User: What surface does this 85-residue minibinder cover on the Legionella UPF0125 protein Lfee_2468?

Target: MVNVEIVYIAADQATIQLKLALQAGATVADALKESGIFETHPEVQTLPIGIFTKRVAMDTVLKPGDRLEIYRHLTLDPKEKRRQRAKAKD

Starting binder: GRRYTFSTPPPTSESVRYRFVLADDLTVMIGFEDLVATVTIERDGRTVMLLSTKPKDFEPESNGVTLTAEADKDGNIFFTVDVDD

This is the structural model for those sequences.
Amino acid sequence: MVNVEIVYIAADQATIQLKLALQAGATVADALKESGIFETHPEVQTLPIGIFTKRVAMDTVLKPGDRLEIYRHLTLDPKEKRRQRAKAKD
Amino acid sequence: GRRYTFSTPPPTSESVRYRFVLADDLTVMIGFEDLVATVTIERDGRTVMLLSTKPKDFEPESNGVTLTAEADKDGNIFFTVDVDD
């Protein structure tokens, strides 16, 4: 068994942390599919995946202790967020 | 609240990763690949920030941690981490 972890912080800052035991030879794609994360957070399908900040491919073979990190893209810079909050107060 | 500062050299197209242990309970990892930054922050062994962005001025906040990044004229990137305890 290969024990791995998936971590993702959603836009609402909810932390998703999943621990999986996979067969030897399992890939990043296998881990994502087994985790069910595509069903609960479908936006993950288009996000970059890394292991300890190193970007990896879907066919990368997992090693014990790997942590799949799913990164969000920044959607608004801080200046734009402040402008939107100020407008909402009106 | 606690504040820490650190910096990285200008990013290039080469892959490079940095690990900063800012405190016993606070670690930042920053990877650059193809001029795209990936950032992971752990607090008390828990991941509190995960993001990807182009190197530019930004100030994301996640789970009580704020990361500010600013580049100087030479492309060095100065980071500030603020923790809300």

Expert: It covers the target strands carrying Val7 to Ile9 and Arg67 to Arg72, plus loop residues Phe52 to Arg55 and Leu74. Every structure and binding effect here is computed, not measured. Each candidate is built on and compared with the reference, the best design so far.

User: Binder Val39 has no steady target contact. Is predicted binding increased, decreased or unchanged by V39I?

Expert: Unchanged, so the reference stays. Ile39 only grazes target Tyr71, probably too lightly to matter.

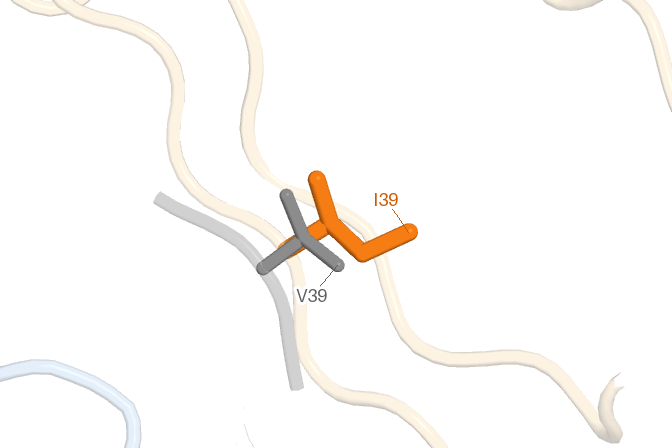
V39I has no target residue near enough to draw; close-ups show old side chains gray, new ones orange and target residues blue. Only one of the repeated predictions is pictured each time, with dashes for its possible hydrogen bonds; the description keeps to bonds found in a majority of the models.

User: Binder Thr47 brushes target Val7, Ile9, Thr15 and Arg67. Does T47V lose or gain affinity?

Expert: It gains predicted affinity and becomes the reference. Val47 rests against Arg67, where a methyl replacing the hydroxyl may better suit arginine's hydrocarbon stem.

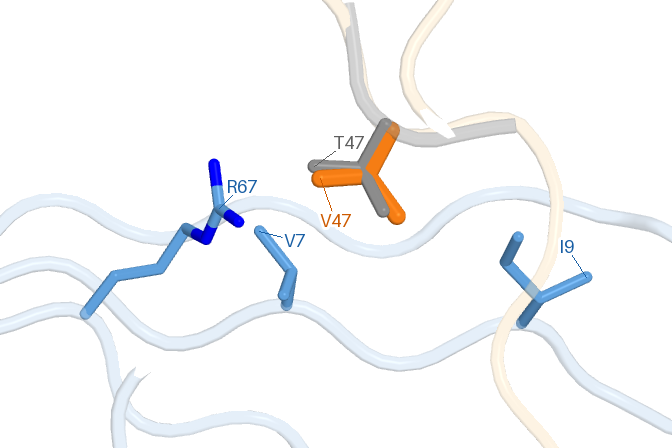
T47V beside target Val7, Ile9 and Arg67.

User: Binder Met29 lies against target Phe52 and Thr53, and binder Glu33 against target Arg55. Would M29A+E33Y bind more strongly or weakly?

Expert: Neither; it is predicted to be equivalent and is not kept. Tyr33 still meets Arg55, while Ala29 only skims Thr53 and binder Val47 loses its packing with target Arg67.

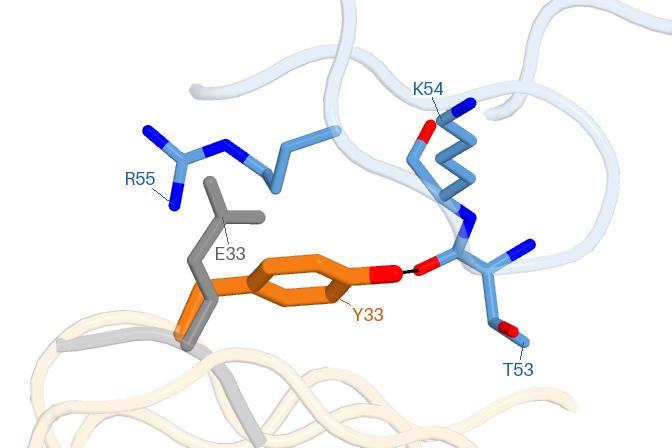
E33Y with target Thr53, Lys54 and Arg55.

User: Binder Arg17 leans on target Lys54, and binder Leu51 grazes target Tyr71 and Arg72. Is it true that R17K+L51I leaves binding unaffected?

Expert: Yes, essentially, in the prediction, so the reference stands. Lys17 brushes target Phe52 and Thr53, and Ile51 meets target Leu74. Backbone hydrogen bonding is gained at target Arg72 and lost at Gln13, perhaps an even trade.

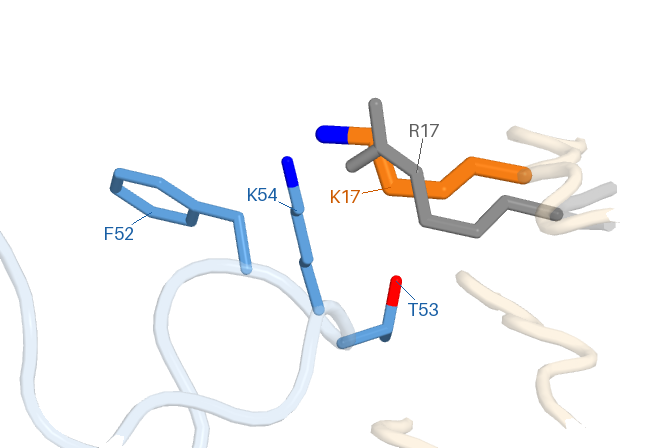
R17K near target Phe52, Thr53 and Lys54.

User: Binder Glu70 makes no lasting target contact. How would you classify E70W?

Expert: Predicted binding is unchanged, and Glu70 stays. Tryptophan finds no steady partner either, so its bulk apparently goes unused.

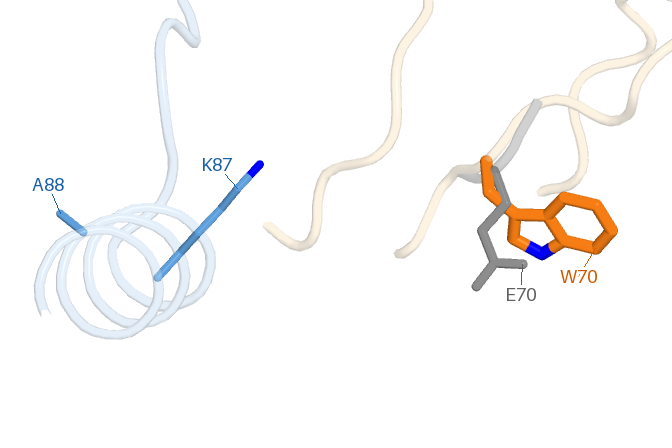
E70W with target Lys87 and Ala88.

User: Binder Leu50 nestles among target Val7, Tyr8, Ile9, Glu69 and Tyr71. Does L50E lose or gain affinity?

Expert: It loses a great deal of predicted affinity and is dropped. No reliable binding arrangement emerges. Burying a carboxylate in this largely nonpolar patch, beside negative Glu69, is probably costly.

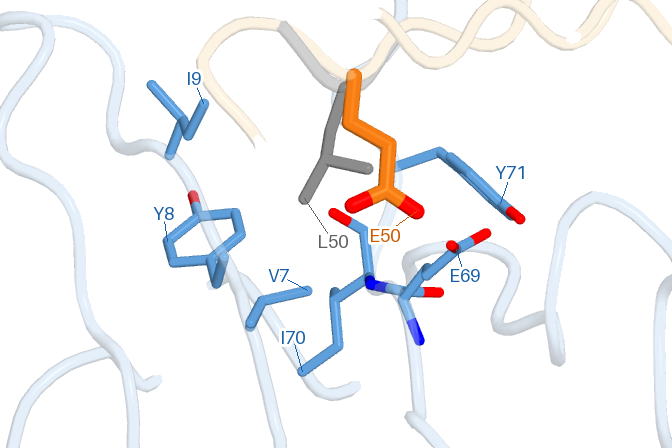
L50E laid onto the reference's pose, among target Val7, Tyr8, Ile9, Glu69, Ile70 and Tyr71.

User: Binder Glu42 forms a salt bridge with target Arg67, and binder Leu51 skims target Tyr71 and Arg72. Would E42R+L51I be stronger or weaker?

Expert: Weaker, the prediction suggests, so it is set aside. Ile51 again meets target Leu74, but Arg42 puts positive charge beside Arg67. Repulsion is the likelier cause, since L51I is tolerated in another pairing, though neither mutation is isolated.

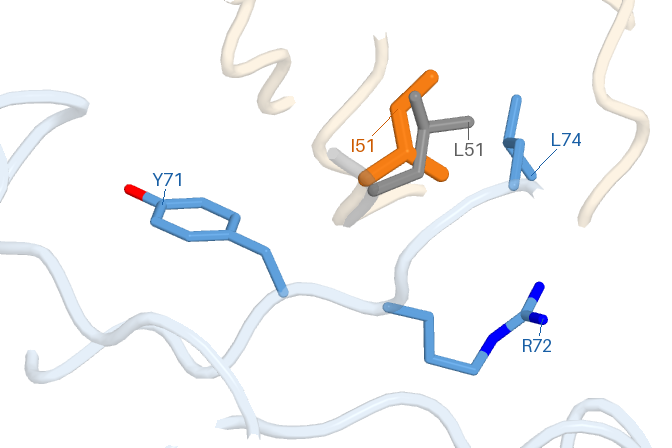
L51I beside target Tyr71, Arg72 and Leu74.

User: Binder Asp57, in a loop, has no steady partner, while binder Phe58 rests on target Leu74. Would D57N+F58P leave binding unaffected?

Expert: No, predicted binding drops, and the reference holds. The binder's placement becomes uncertain. Proline may remove aromatic packing and distort the strand, but the two mutations cannot be separated.

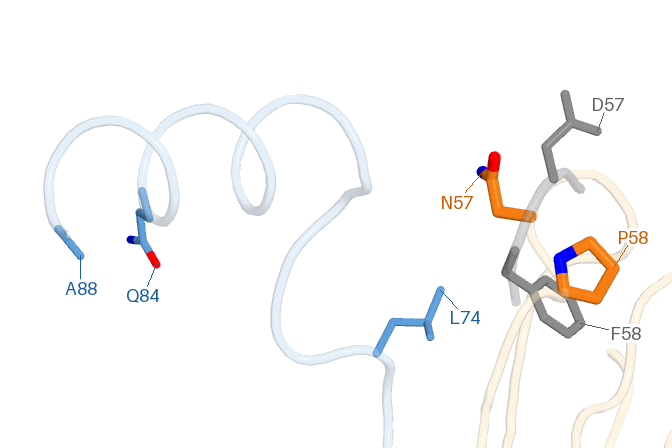
D57N+F58P with target Leu74, Gln84 and Ala88.

User: Binder Arg17 contacts target Lys54, and binder Glu42 pairs with target Arg67. Is binding increased, decreased or unchanged by R17I+E42D?

Expert: Greatly decreased in the prediction, so neither is kept. There is no dependable model of the complex, and this pair alone cannot show which mutation is responsible.

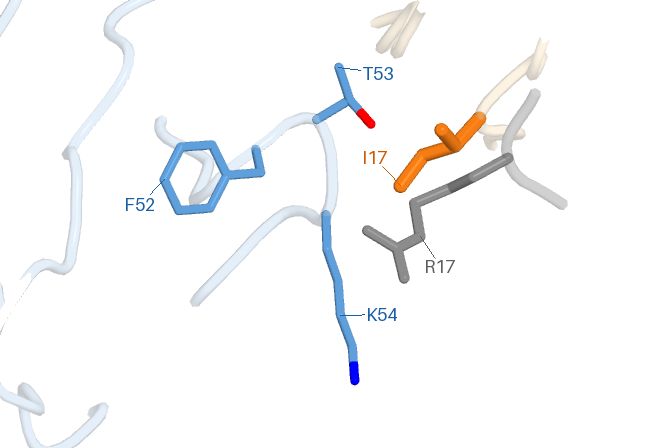
R17I laid onto the reference's pose, near target Phe52, Thr53 and Lys54.

User: Does E42D alone, shortening the binder's partner for target Arg67, lose or gain affinity?

Expert: It loses predicted affinity heavily and is discarded. The binder cannot be placed reliably, and E42D could account for the previous result by itself. Aspartate keeps the charge but may fall short of Arg67, though the contacts do not explain why it fares worse than the arginine candidate.

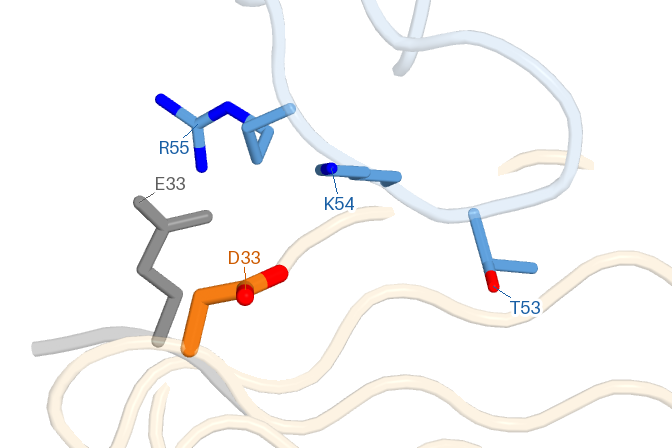
E33D with target Thr53, Lys54 and Arg55.

User: That question skips a candidate that comes between R17I+E42D and E42D.

Expert: Binder Glu33 lies against target Arg55, and binder Asp57 lacks a steady contact. E33D+D57V is predicted to neither gain nor lose affinity and is not kept. Asp33 only brushes target Thr53, Lys54 and Arg55, while binder Val57 and Glu59 reach target Pro78, possibly compensating.

User: Binder Val47 touches target Arg67. Binder Ser52 sits against target Tyr71 and shares backbone hydrogen bonds with Arg72 and Leu74. Would V47M+S52Y be stronger or weaker?

Expert: Far weaker, by prediction, and it is dropped. No trustworthy complex results. Tyrosine may be too bulky where the backbones pair, although methionine could contribute.

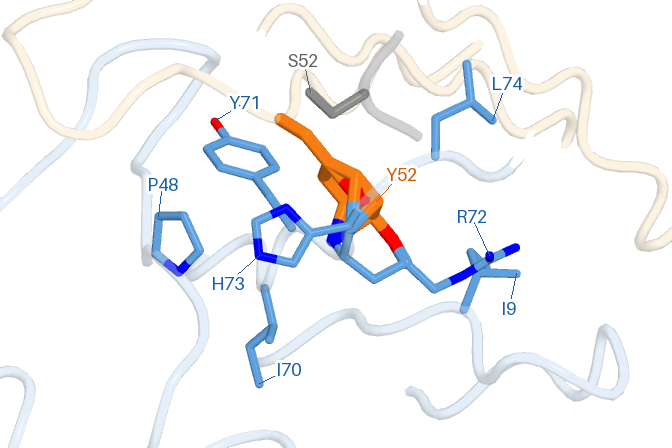
S52Y among target Ile9, Pro48 and Ile70 through Leu74.

User: Next in order is E42D alone, at the salt bridge with target Arg67. Does it leave binding unaffected?

Expert: No, as described, predicted binding drops sharply, so the reference keeps Glu42. Reach seems to matter as well as charge.

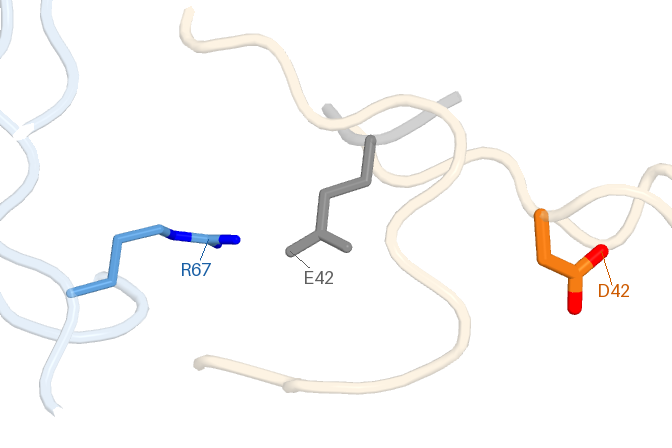
E42D laid onto the reference's pose, beside target Arg67.

User: Binder Val48 grazes target Ile9, and binder Glu70 has no steady partner. How would you classify V48I+E70D?

Expert: Predicted binding is decreased, and the reference stays. Ile48 still only grazes Ile9, and Asp70 remains unengaged. Binder Thr38 gains packing with target Thr53, while binder Glu61 loses its hydrogen bond to target Gln13. These shifts do not clearly explain the decline.

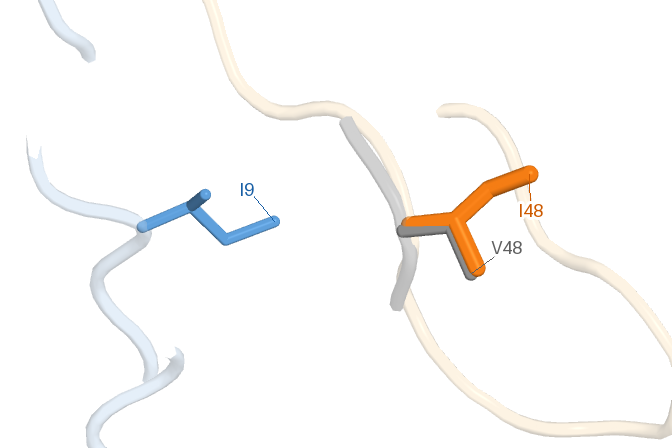
V48I next to target Ile9.

User: Binder Asp57 holds no steady contact. Does D57E lose or gain affinity?

Expert: Neither is predicted, so it is not adopted. Glu57 also stays free. Binder Glu33 and Glu61 lose contacts with target Arg55 and Gln13, respectively, suggesting that those contribute little.

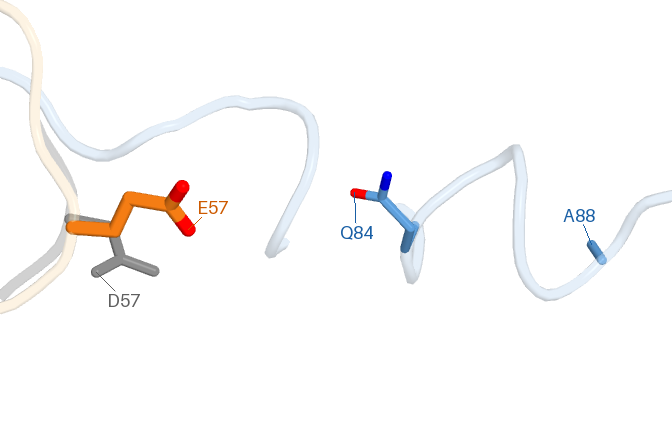
D57E with target Gln84 and Ala88.

User: In the reference, binder Val39 skims target Tyr71, and binder Pro60 rests on target Leu74. Would V39I+P60F be stronger or weaker?

Expert: Far stronger, the prediction indicates, and this becomes the reference. Ile39 still only skims Tyr71, but Phe60 covers target Arg72 and Leu74. Binder Leu50 gains a backbone hydrogen bond with Arg72 and binder Leu51 meets Leu74, though some contacts with target Arg55, Arg67 and Gln13 lapse. Because V39I alone is neutral in the starting design, the broad aromatic ring probably supplies the gain.

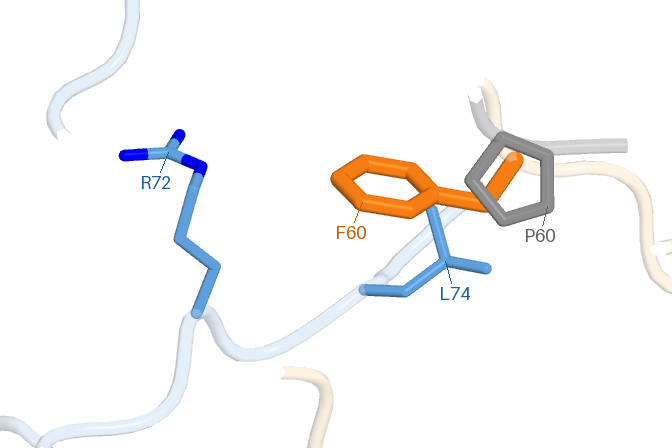
P60F beside target Arg72 and Leu74.

User: Binder Met29 now brushes target Thr53 and Arg67, while binder Phe60 covers target Arg72 and Leu74. Is it true that M29G+F60L leaves binding unaffected?

Expert: No, modelled binding drops, and the reference is retained. Gly29 scarcely reaches Thr53, Leu60 has no steady contact, and binder Leu50 loses its backbone bond to Arg72. Losing the ring plausibly hurts, but glycine may also loosen its strand.

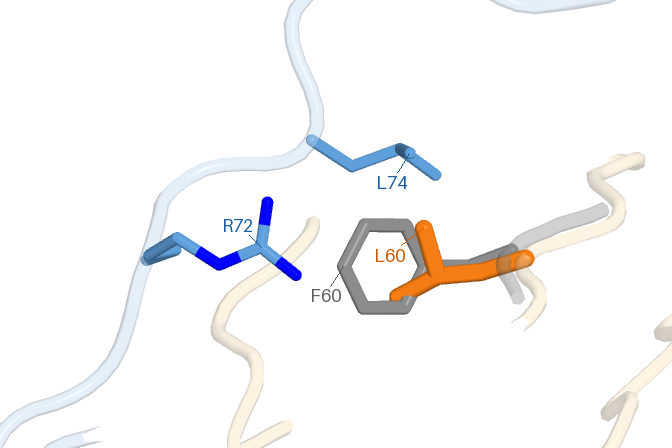
F60L beside target Arg72 and Leu74.

User: Binder Thr38 lies against target Thr53 and Tyr71. Is binding increased, decreased or unchanged by T38L?

Expert: Increased, as computed, making this the reference. Leu38 keeps both partners and adds target Pro48 and Arg55, although binder Ser52 loses its packing with Tyr71. The longer nonpolar side chain probably fills the space between the target's loop and strand better.

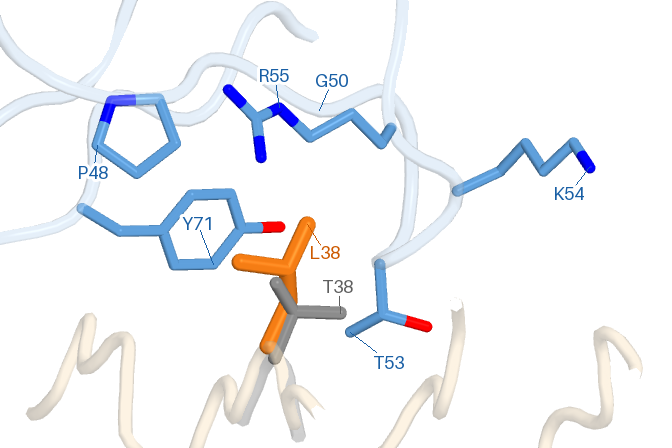
T38L among target Pro48, Gly50, Thr53, Lys54, Arg55 and Tyr71.

User: Which design is best overall, and what does this target want?

Expert: The best carries T38L+V39I+T47V+P60F and is predicted to bind far better than the start, with a confidently modelled interface.

Final binder: GRRYTFSTPPPTSESVRYRFVLADDLTVMIGFEDLVALITIERDGRVVMLLSTKPKDFEFESNGVTLTAEADKDGNIFFTVDVDD

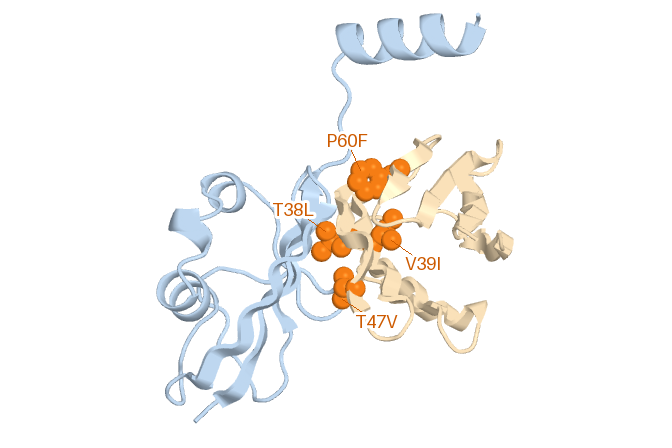
The final complex, with the target pale blue, the binder pale orange and side chains that differ from the start as orange spheres.

The predictions favor a binder strand that pairs with the backbone of target Arg72 and Leu74, with binder Leu50 in the nonpolar patch around target Val7, Ile9 and Tyr71, and probably a small residue at binder position 52. At target Arg67, they favor a full-length glutamate at binder position 42 and valine at 47. They also favor leucine at binder position 38, between target Pro48 and Tyr71, and probably phenylalanines at 58 and 60 around target Leu74.

They argue against a carboxylate at binder position 50 and a shorter or positive side chain at 42. Less certainly, since the evidence comes from paired mutations, they disfavor bulk at 52 and proline at 58. The substitutions tried at binder positions 33, 57 and 70 offer no predicted gain.